# Tuning an antibody Fv against a LytTR family regulator

The target is a LytTR family transcriptional regulator from Dyella tabacisoli.

Target sequence: MCSQTPVALDQVDWLETQSNYLALHIGDATFLICQIIKAFETQLDPRQFARVHRRAMVSLYNIQDLKPRINGDAELRLRTGQVVRVSRSY

Starting Fv, with heavy and light chains each numbered sequentially: VH: EVQLVESGGSVVQPGRALRLSCAASGITFSDYYMYWVRQAPGKGLEWLGVIDRDGSNTYYADSVKGRFTISRDNSKNTLYLQMNSLRIEDTAVYYCAKDNLDSFPLGFAMDVWGQGTTVTVSS VL: QSVLTQPRSVSGSPGQSVTISCTGTSSDVGLILYVSWYQQHPGKAPKFMIYDVSNRPSGVPDRFSGSKSGNTASLIISGLQAEDEADYYCSSRRRTHTAVFGGGTQLTVL

Computed backbone of the complex, before any changes:
């Protein structure tokens, strides 16, 4: 199911892999596109988006806080209240 | 081995306040997001809210926002629910629950539940 | 009406399979991505059965499984047993920072 819906990338808060799709999150809305995260990463402005997990990228403009976990990971909270795990490798 | 025990449920009149407690044992309490959930007699489960590990962020269902406050005291391994301006429709069994933080992202999975404490609001 | 729609009731005979559905709307819940399932016997607290669509916690029999297709999650119970008679709730996130339960499904084992 490749997306036929245009998505303005500057509105995306964060994105994650979902099976064979990327889920792009804009506020409470979610859009699925037929892309792999590694390839899609090359299409994004690295000043606006960062890879934080093998499964996730976030908009840098939408970060509220970052809190460490005891095992060396971190939890990143977006201004929407969404929590995203940040792996040590990223 | 992980146990959550709610307490503080009672019969109260509309407009009054009540504070519920949830005592946790068998875990490092401060590692976990915690939830409150209620169930009115004969009805389904209703998610009420969540509090993060250090208590700095709380989020509520629209039905209770502004009237209920979730807090925690990690030194006492205890979760609290302060209920103000109680209404007859707040009559329910109130459960606390522990997050399963192994999900990615935080998935709101409630893996351990207490047995509940009953709040009855009647005049 | 719940924003996660479940059938009010389902039934099956011992040894059969049943499926309980949980469908999200596109307004408040949006696209369901992470779904948990809970079993509740009368007078008891809910029991954690499935999380993240299809993951089974330790101690839950493998006859319980979960799946998702489109915006509908399913709990599948195979080899139905009398003790499976209970209410079943799905849950998913609502908005980015809250969650919601489905209305519940009463399973009767005939």
């Amino acid at each position: 199911m490749c997306s036929q819906t245009p998505v303005a990338l500057d509105q995306v808060d964060w994105l994650e892999t979902q099976s064979n799709y990327l889920a792009l999150h804009i506020g409470d809305a979610t859009f699925l596109i037929c892309q792999i995260i590694k390839a899609f990463e090359t299409q994004l402005d690295p000043r606006q988006f960062a890879r934080v997990h093998r499964r996730a990228m976030v908009s840098l403009y939408n970060i509220q806080d970052l809190k460490p976990r005891i095992n060396g990971d971190a939890e990143l909270r977006l201004r929407t209240g969404q929590v995203v795990r940040v792996s040590r490798s990223y | 081995e992980v146990q959550l025990v709610e307490s503080g449920g009672s019969v109260v009149q509309p407009g009054r306040a009540l504070r519920l407690s949830c005592a946790a044992s068998g875990i490092t309490f401060s590692d976990y997001y915690m939830y409150w959930v209620r169930q009115a007699p004969g009805k389904g489960l209703e998610w009420l809210g969540v509090i993060d590990r250090d208590g700095s962020n709380t989020y509520y269902a629209d039905s209770v926002k502004g009237r209920f406050t979730i807090s925690r005291d990690n030194s006492k391994n205890t979760l609290y629910l302060q209920m103000n301006s109680l209404r007859i429709e707040d009559t329910a069994v109130y459960y606390c629950a522990k997050d399963n933080l192994d999900s990615f992202p935080l998935g709101f999975a409630m893996d351990v539940w207490g047995q509940g404490t009953t709040v009855t609001v009647s005049s | 009406q719940s924003v996660l729609t479940q059938p009010r009731s389902v039934s099956g005979s011992p040894g059969q399979s049943v499926t309980i559905s949980c469908t999200g709307t596109s307004s408040d819940v949006g696209l369901i991505l992470y779904v948990s399932w809970y079993q509740q016997h009368p007078g008891k607290a809910p029991k954690f059965m499935i999380y993240d669509v299809s993951n089974r916690p330790s101690g839950v029999p493998d006859r319980f499984s979960g799946s998702k297709s489109g915006n509908t999650a399913s709990l599948i119970i195979s080899g139905l047993q009398a003790e499976d008679e209970a209410d079943y709730y799905c849950s998913s996130r609502r908005r980015t920072h809250t969650a919601v339960f489905g209305g519940g499904t009463q399973l009767t084992v005939l």

All structures and binding changes here come from computational prediction, not from laboratory measurement.

## Trial 1: heavy Leu106 to Pro

Heavy Leu106, in CDR-H3, rests against target Val83. Swapping it for Pro is predicted to boost binding, and the variant becomes the parent sequence, the baseline for further swaps.

Pro keeps the Val83 contact and also reaches target Arg85. The backbones of heavy Leu101 and Asp102 gain hydrogen bonds to target Arg69 and Arg85, respectively, although CDR-H2 loses some contact with target Lys67 and Arg77. Proline restricts backbone rotation, so it probably holds the loop in a shape that suits the target.

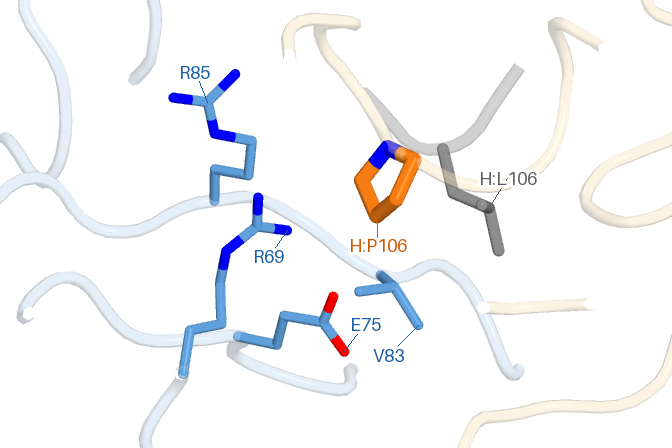
Heavy Leu106 to Pro, with the old side chain gray, the new one orange, and target Arg69, Glu75, Val83 and Arg85 blue. Each close-up shows one of several predicted models, with close polar atoms joined by dashes; the text follows the consensus of the predictions, so the two can differ.

## Trial 2: heavy Asp54 to Glu

Heavy Asp54, in CDR-H2, forms a salt bridge with target Lys67. With Glu in its place, the design ranks about the same, and the parent sequence stays.

Glu makes the same bridge, likely because the flexible lysine can accommodate a longer acid.

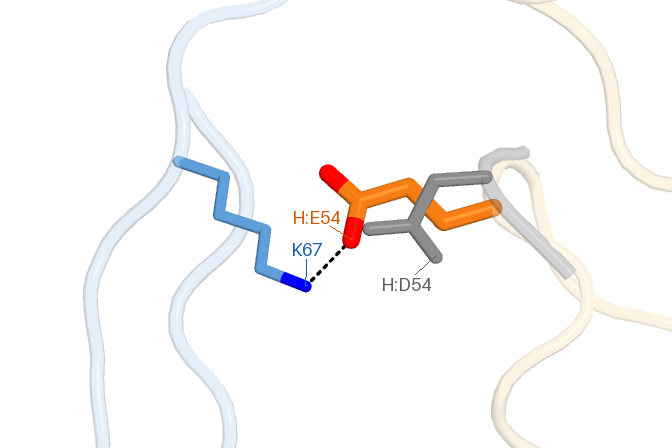
Heavy Asp54 to Glu, beside target Lys67.

## Trial 3: heavy Asp102 to Glu

In CDR-H3, heavy Asp102 hydrogen bonds to target Arg85 through its backbone. The swap to Glu leaves predicted binding essentially unchanged and is not kept.

The bond persists, as is reasonable for an interaction that does not use the side chain.

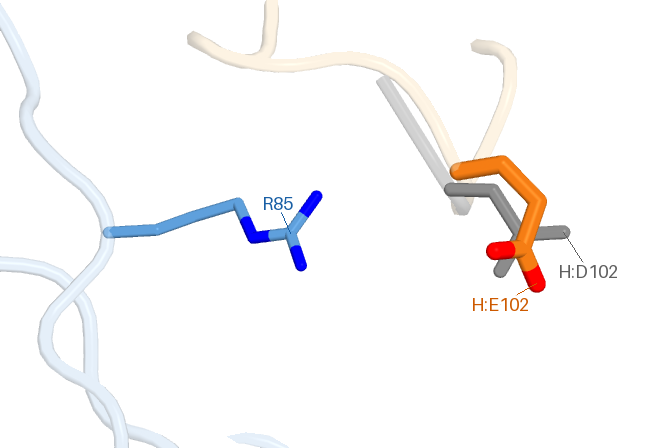
Heavy Asp102 to Glu, beside target Arg85.

## Trial 4: heavy Pro106 to Tyr

Heavy Pro106 lies against target Val83 and Arg85. A Tyr here is predicted to bind worse, so Pro remains.

Tyr touches only Val83. The backbone bonds from heavy Leu101 and Asp102 that arrived with Pro disappear, while the lost CDR-H2 links to target Lys67 return. This near reversal of trial 1 supports the idea that Pro shapes the loop.

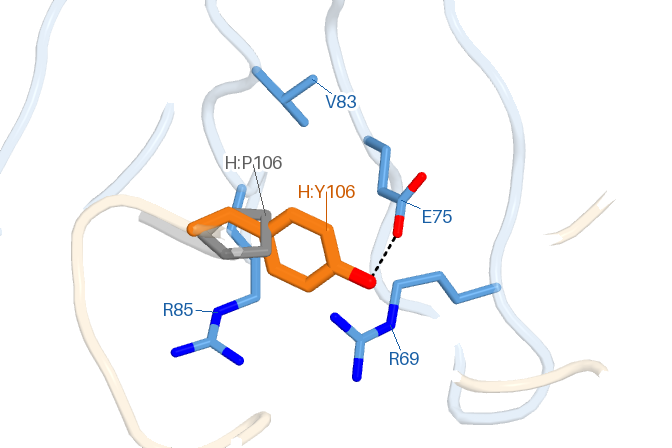
Heavy Pro106 to Tyr, with target Arg69, Glu75, Val83 and Arg85.

## Trial 5: heavy Phe104 to Tyr

Heavy Phe104, in CDR-H3, nestles among target Trp14, His53, Arg55, Ala56, Val84 and Arg85. The swap to Tyr, which adds just a hydroxyl, is computed to be unfavorable and is dropped.

Of those neighbors, Tyr retains only Arg85. The pocket probably lacks either the room or a hydrogen bonding partner for the hydroxyl, displacing the ring.

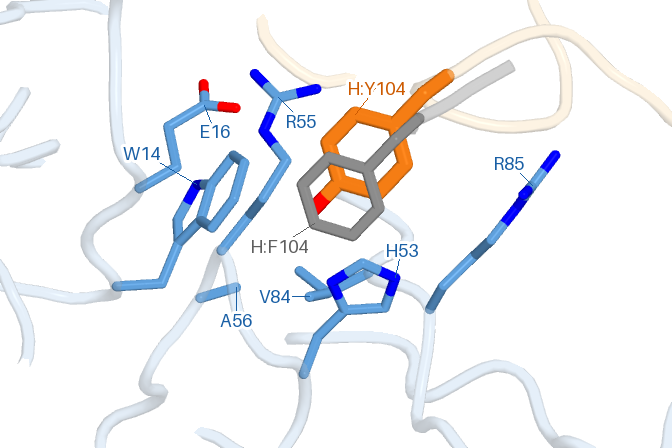
Heavy Phe104 to Tyr, with target Trp14, Glu16, His53, Arg55, Ala56, Val84 and Arg85.

## Trial 6: light Thr96 to Gln

Light Thr96, in CDR-L3, hydrogen bonds to target Asp28 through both backbone and side chain, and touches target Gln82. The Gln variant ranks lower, so Thr stays.

Gln still touches Gln82 but trades Asp28 for bonds to target Thr80 and the backbone of target Gly27. Light Arg93 also loses its bond to target Thr30. The short Thr seems better matched to Asp28, and a flexible Gln may cost more to hold in place.

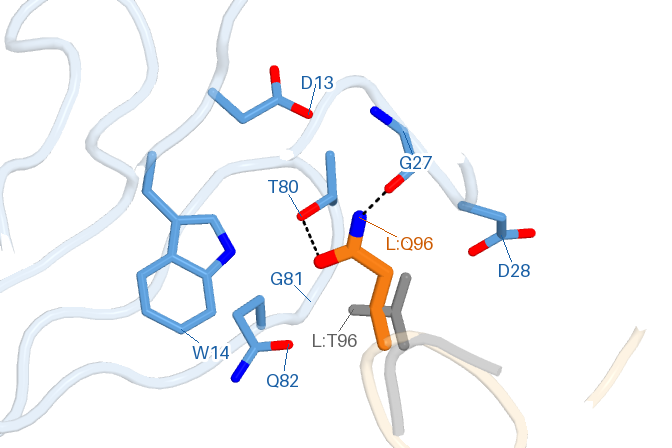
Light Thr96 to Gln, with target residues including Gly27, Asp28, Thr80 and Gln82.

## Trial 7: heavy Pro106 to Asp

This swap puts a charged Asp where heavy Pro106 meets target Val83 and Arg85. It is predicted to diminish binding and is set aside.

Asp touches Val83 and hydrogen bonds to target Gln82. Target Arg85 gains a salt bridge with heavy Asp99 but loses heavy Phe104 and the backbone of heavy Asp102. The new polar contacts apparently cannot replace the loop geometry that Pro supports.

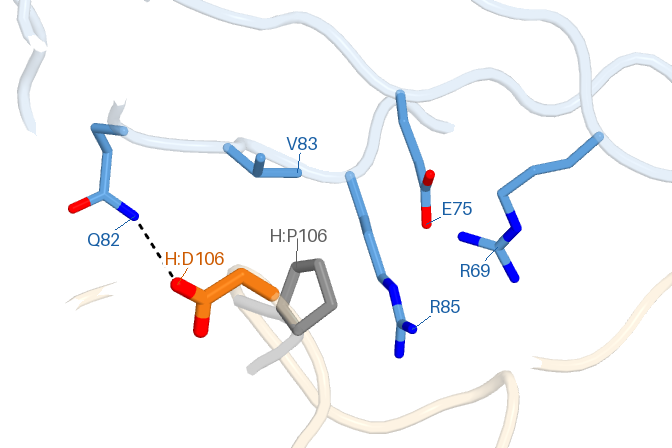
Heavy Pro106 to Asp, with target Arg69, Glu75, Gln82, Val83 and Arg85.

## Trial 8: heavy Tyr33 to Trp

Heavy Tyr33, in CDR-H1, leans on target Glu75 and hydrogen bonds to it. With Trp, the design is predicted to bind better, and this swap joins Pro106 in the parent sequence.

Trp preserves these interactions and extends to target Val83. Nearby, heavy Asp52 switches its salt bridge from target Arg77 to Lys67, and heavy Arg53 bonds to the Lys67 backbone, while heavy Asp102 releases target Arg85. The indole likely helps by adding nonpolar surface while still donating a hydrogen bond.

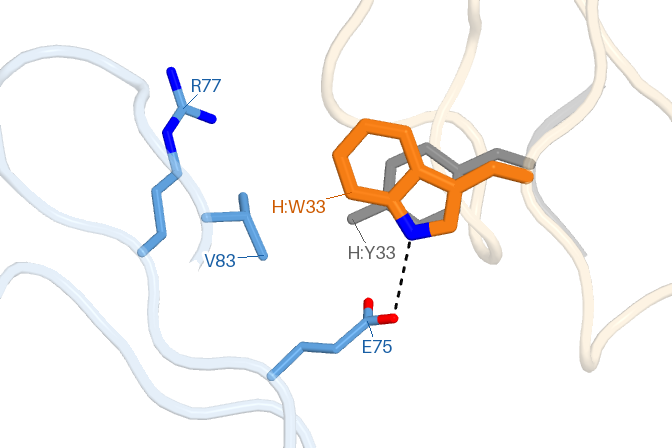
Heavy Tyr33 to Trp, with target Glu75, Arg77 and Val83.

## Trial 9: light Tyr34 to Leu

Light Tyr34, in CDR-L1, sits against target Glu16 and hydrogen bonds to it. The Leu variant ranks far lower and is discarded.

Leu leaves Glu16 and only grazes target Gln18 and Arg55. Light Arg93 picks up a salt bridge with Glu16, but light Leu31 slips off target Thr30 and light Thr96 loses its backbone bond to target Asp28. The reach and hydroxyl of Tyr probably help seat the light chain.

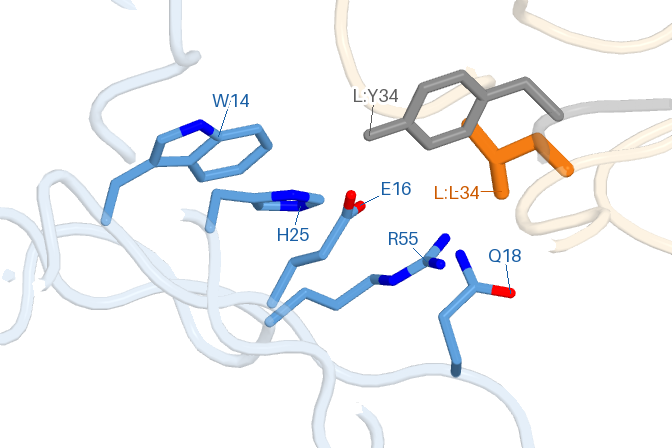
Light Tyr34 to Leu, with target Trp14, Glu16, Gln18, His25 and Arg55.

## Trial 10: heavy Leu101 to Val

Heavy Leu101, in CDR-H3, now meets the target through a backbone hydrogen bond to Arg85. Shortening it to Val is computed to be neutral, and the parent sequence is unchanged.

Val keeps that bond, and heavy Asp31 gains a salt bridge with target Arg69 without evident benefit. Neither aliphatic side chain appears to contribute much.

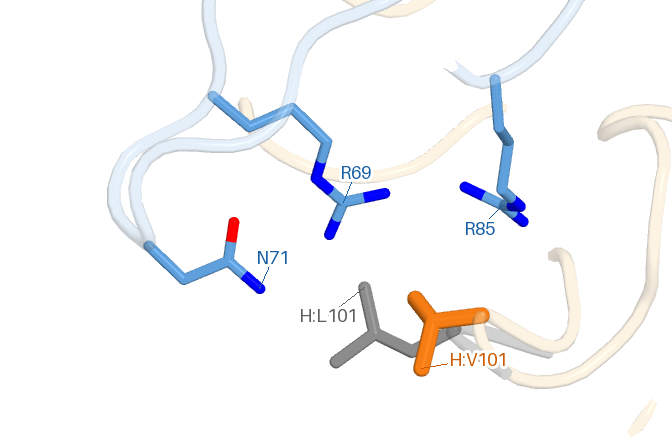
Heavy Leu101 to Val, with target Arg69, Asn71 and Arg85.

## Trial 11: heavy Asp52 to Thr

Heavy Asp52, in CDR-H2, pairs with the positive charge of target Lys67. Replacing it with Thr is predicted to diminish binding sharply, so Asp is retained.

Thr makes no lasting target contact. Heavy Asn57 also parts from target Arg77, and light Thr96 from target Gly81. The missing salt bridge is the likely cause, perhaps with a wider loosening of the interface.

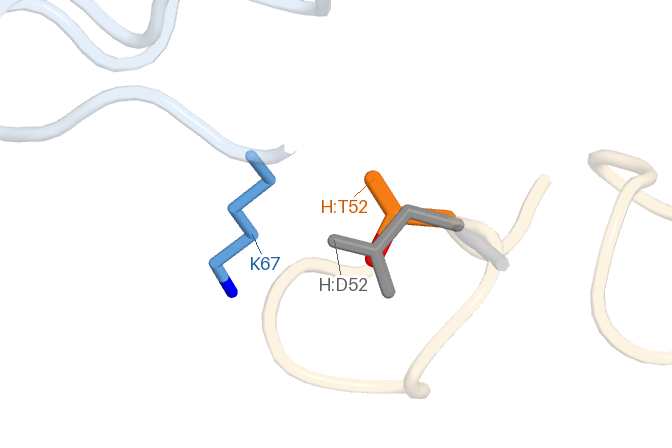
Heavy Asp52 to Thr, beside target Lys67.

## Trial 12: light Tyr34 to Ile

Here Ile replaces light Tyr34, the hydrogen bonding partner of target Glu16. The design is predicted to bind far worse, and Tyr stays.

Ile touches target Gln18 instead, and light Thr96 loses its bonds to target Asp28. Light Arg93 again bridges to Glu16 without rescuing the result. Together, Leu and Ile suggest that hydrophobicity alone cannot stand in for the phenol ring.

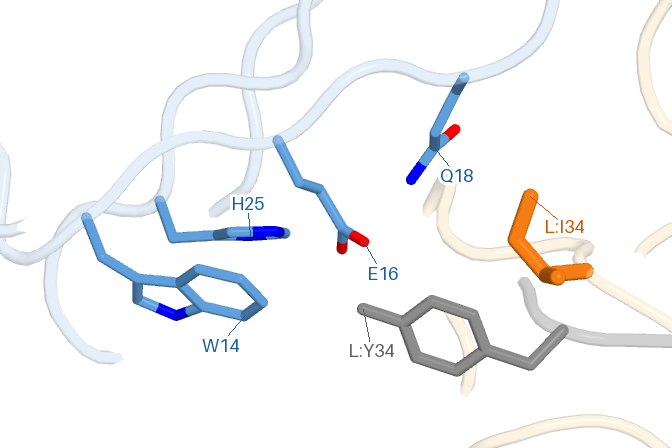
Light Tyr34 to Ile, with target Trp14, Glu16, Gln18 and His25.

## Trial 13: heavy Leu101 to Trp

Heavy Leu101, which contacts target Arg85 only through its backbone, is swapped for Trp. The variant ranks higher and becomes the parent sequence.

Trp spreads across target Arg69 and the adjoining loop residues Ile70 and Asn71, and its backbone bonds to Arg69 as well as Arg85. The large ring plausibly covers surface that Leu and Val cannot reach. A position that tolerates a smaller residue can still reward a larger one.

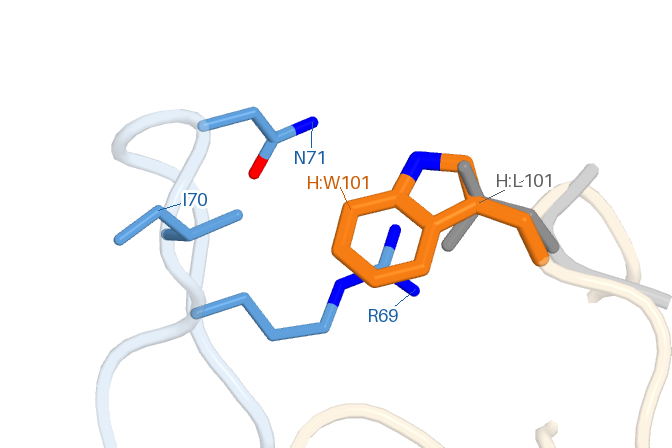
Heavy Leu101 to Trp, with target Arg69, Ile70 and Asn71.

## Trial 14: heavy Pro106 to Asn

In the current parent sequence, heavy Pro106 rests on target Glu75 and Val83. The swap to Asn is computed to be strongly unfavorable and is not adopted.

Asn retains only Val83. Heavy Trp101 loses its backbone bond to target Arg69, and heavy Arg53 ends up near that same arginine. A less constrained loop and repulsion between like charges may both contribute.

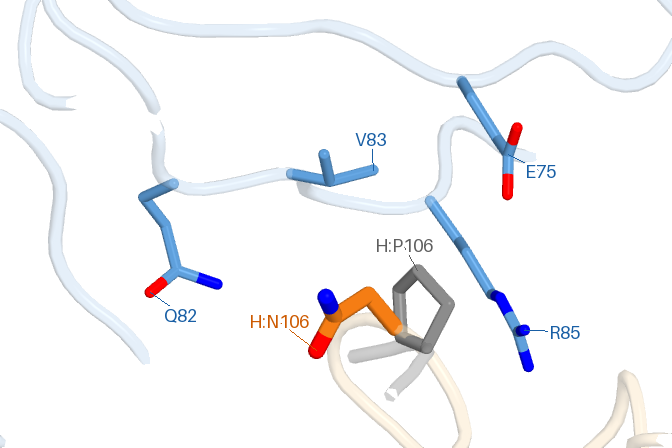
Heavy Pro106 to Asn, with target Glu75, Gln82, Val83 and Arg85.

## Trial 15: heavy Pro106 to Tyr

Tyr again replaces heavy Pro106 against target Glu75 and Val83, now with heavy Trp33 and Trp101 present. The design ranks far lower, so Pro is kept.

Tyr hydrogen bonds to Glu75 but gives up Val83. Heavy Trp101 shifts from target Ile70 toward Asp73 and Glu75 and loses its backbone bond to target Arg69, which heavy Arg53 again approaches. The penalty may exceed that in trial 4 because the placement of Trp101 now depends on Pro too.

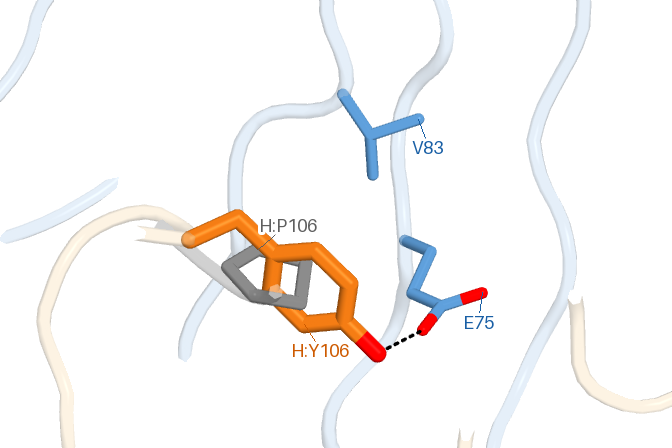
Heavy Pro106 to Tyr, with target Glu75 and Val83.

## Trial 16: light Leu31 to Val

Light Leu31, in CDR-L1, touches target Thr30 and Leu32. Swapping it for Val makes little difference to predicted binding, and Leu remains.

Val reaches the same residues, suggesting that this patch accepts either aliphatic side chain.

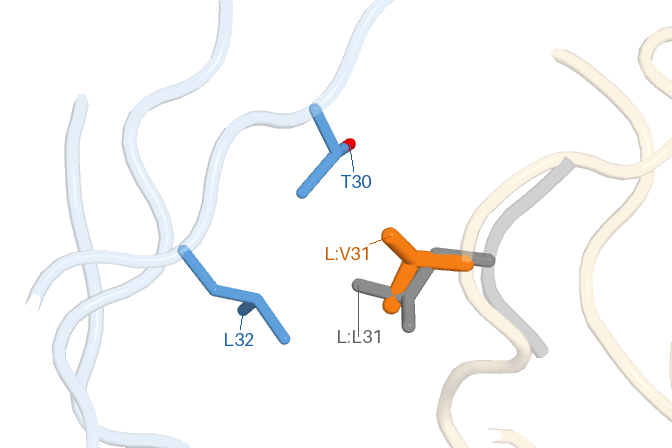
Light Leu31 to Val, with target Thr30 and Leu32.

## The final design and what the target favors

The best design carries heavy Leu106 to Pro, heavy Tyr33 to Trp and heavy Leu101 to Trp. It is predicted to bind far better than the start, and its interface is modelled with confidence.

Final sequence: VH: EVQLVESGGSVVQPGRALRLSCAASGITFSDYWMYWVRQAPGKGLEWLGVIDRDGSNTYYADSVKGRFTISRDNSKNTLYLQMNSLRIEDTAVYYCAKDNWDSFPPGFAMDVWGQGTTVTVSS VL: QSVLTQPRSVSGSPGQSVTISCTGTSSDVGLILYVSWYQQHPGKAPKFMIYDVSNRPSGVPDRFSGSKSGNTASLIISGLQAEDEADYYCSSRRRTHTAVFGGGTQLTVL

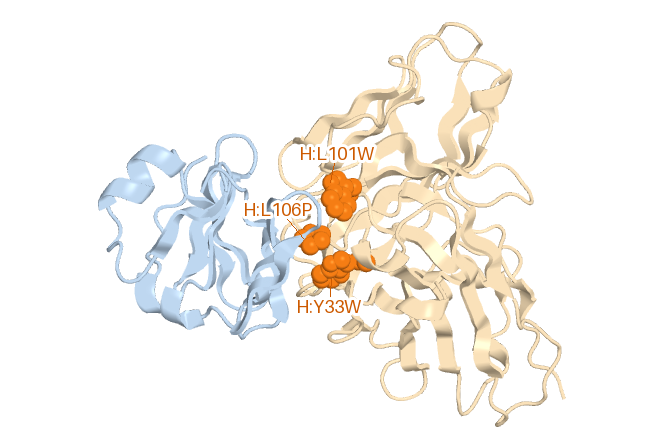
The final complex, with the target pale blue, the binder pale orange and the side chains that differ from the start as orange spheres.

In CDR-H3, the predictions favor Pro at heavy 106, over target Glu75 and Val83, probably to position the loop. They also favor a broad Trp at heavy 101, covering target Arg69 through Asn71, and Phe at heavy 104, in the pocket around target Trp14 and His53.

Elsewhere, they favor aromatic hydrogen bond donors against the target's glutamates: heavy Trp33 at Glu75 and light Tyr34 at Glu16. Target Lys67 is best met by acids, with Asp at heavy 52 and either Asp or Glu at heavy 54, while the compact light Thr96 suits target Asp28. Heavy 102 and light 31 tolerate the conservative swaps tried.

The predictions argue against giving up heavy Pro106, adding a hydroxyl to heavy Phe104, neutralizing heavy Asp52, lengthening light Thr96 to Gln or making light Tyr34 aliphatic, even when the swap brings new hydrogen bonds or salt bridges.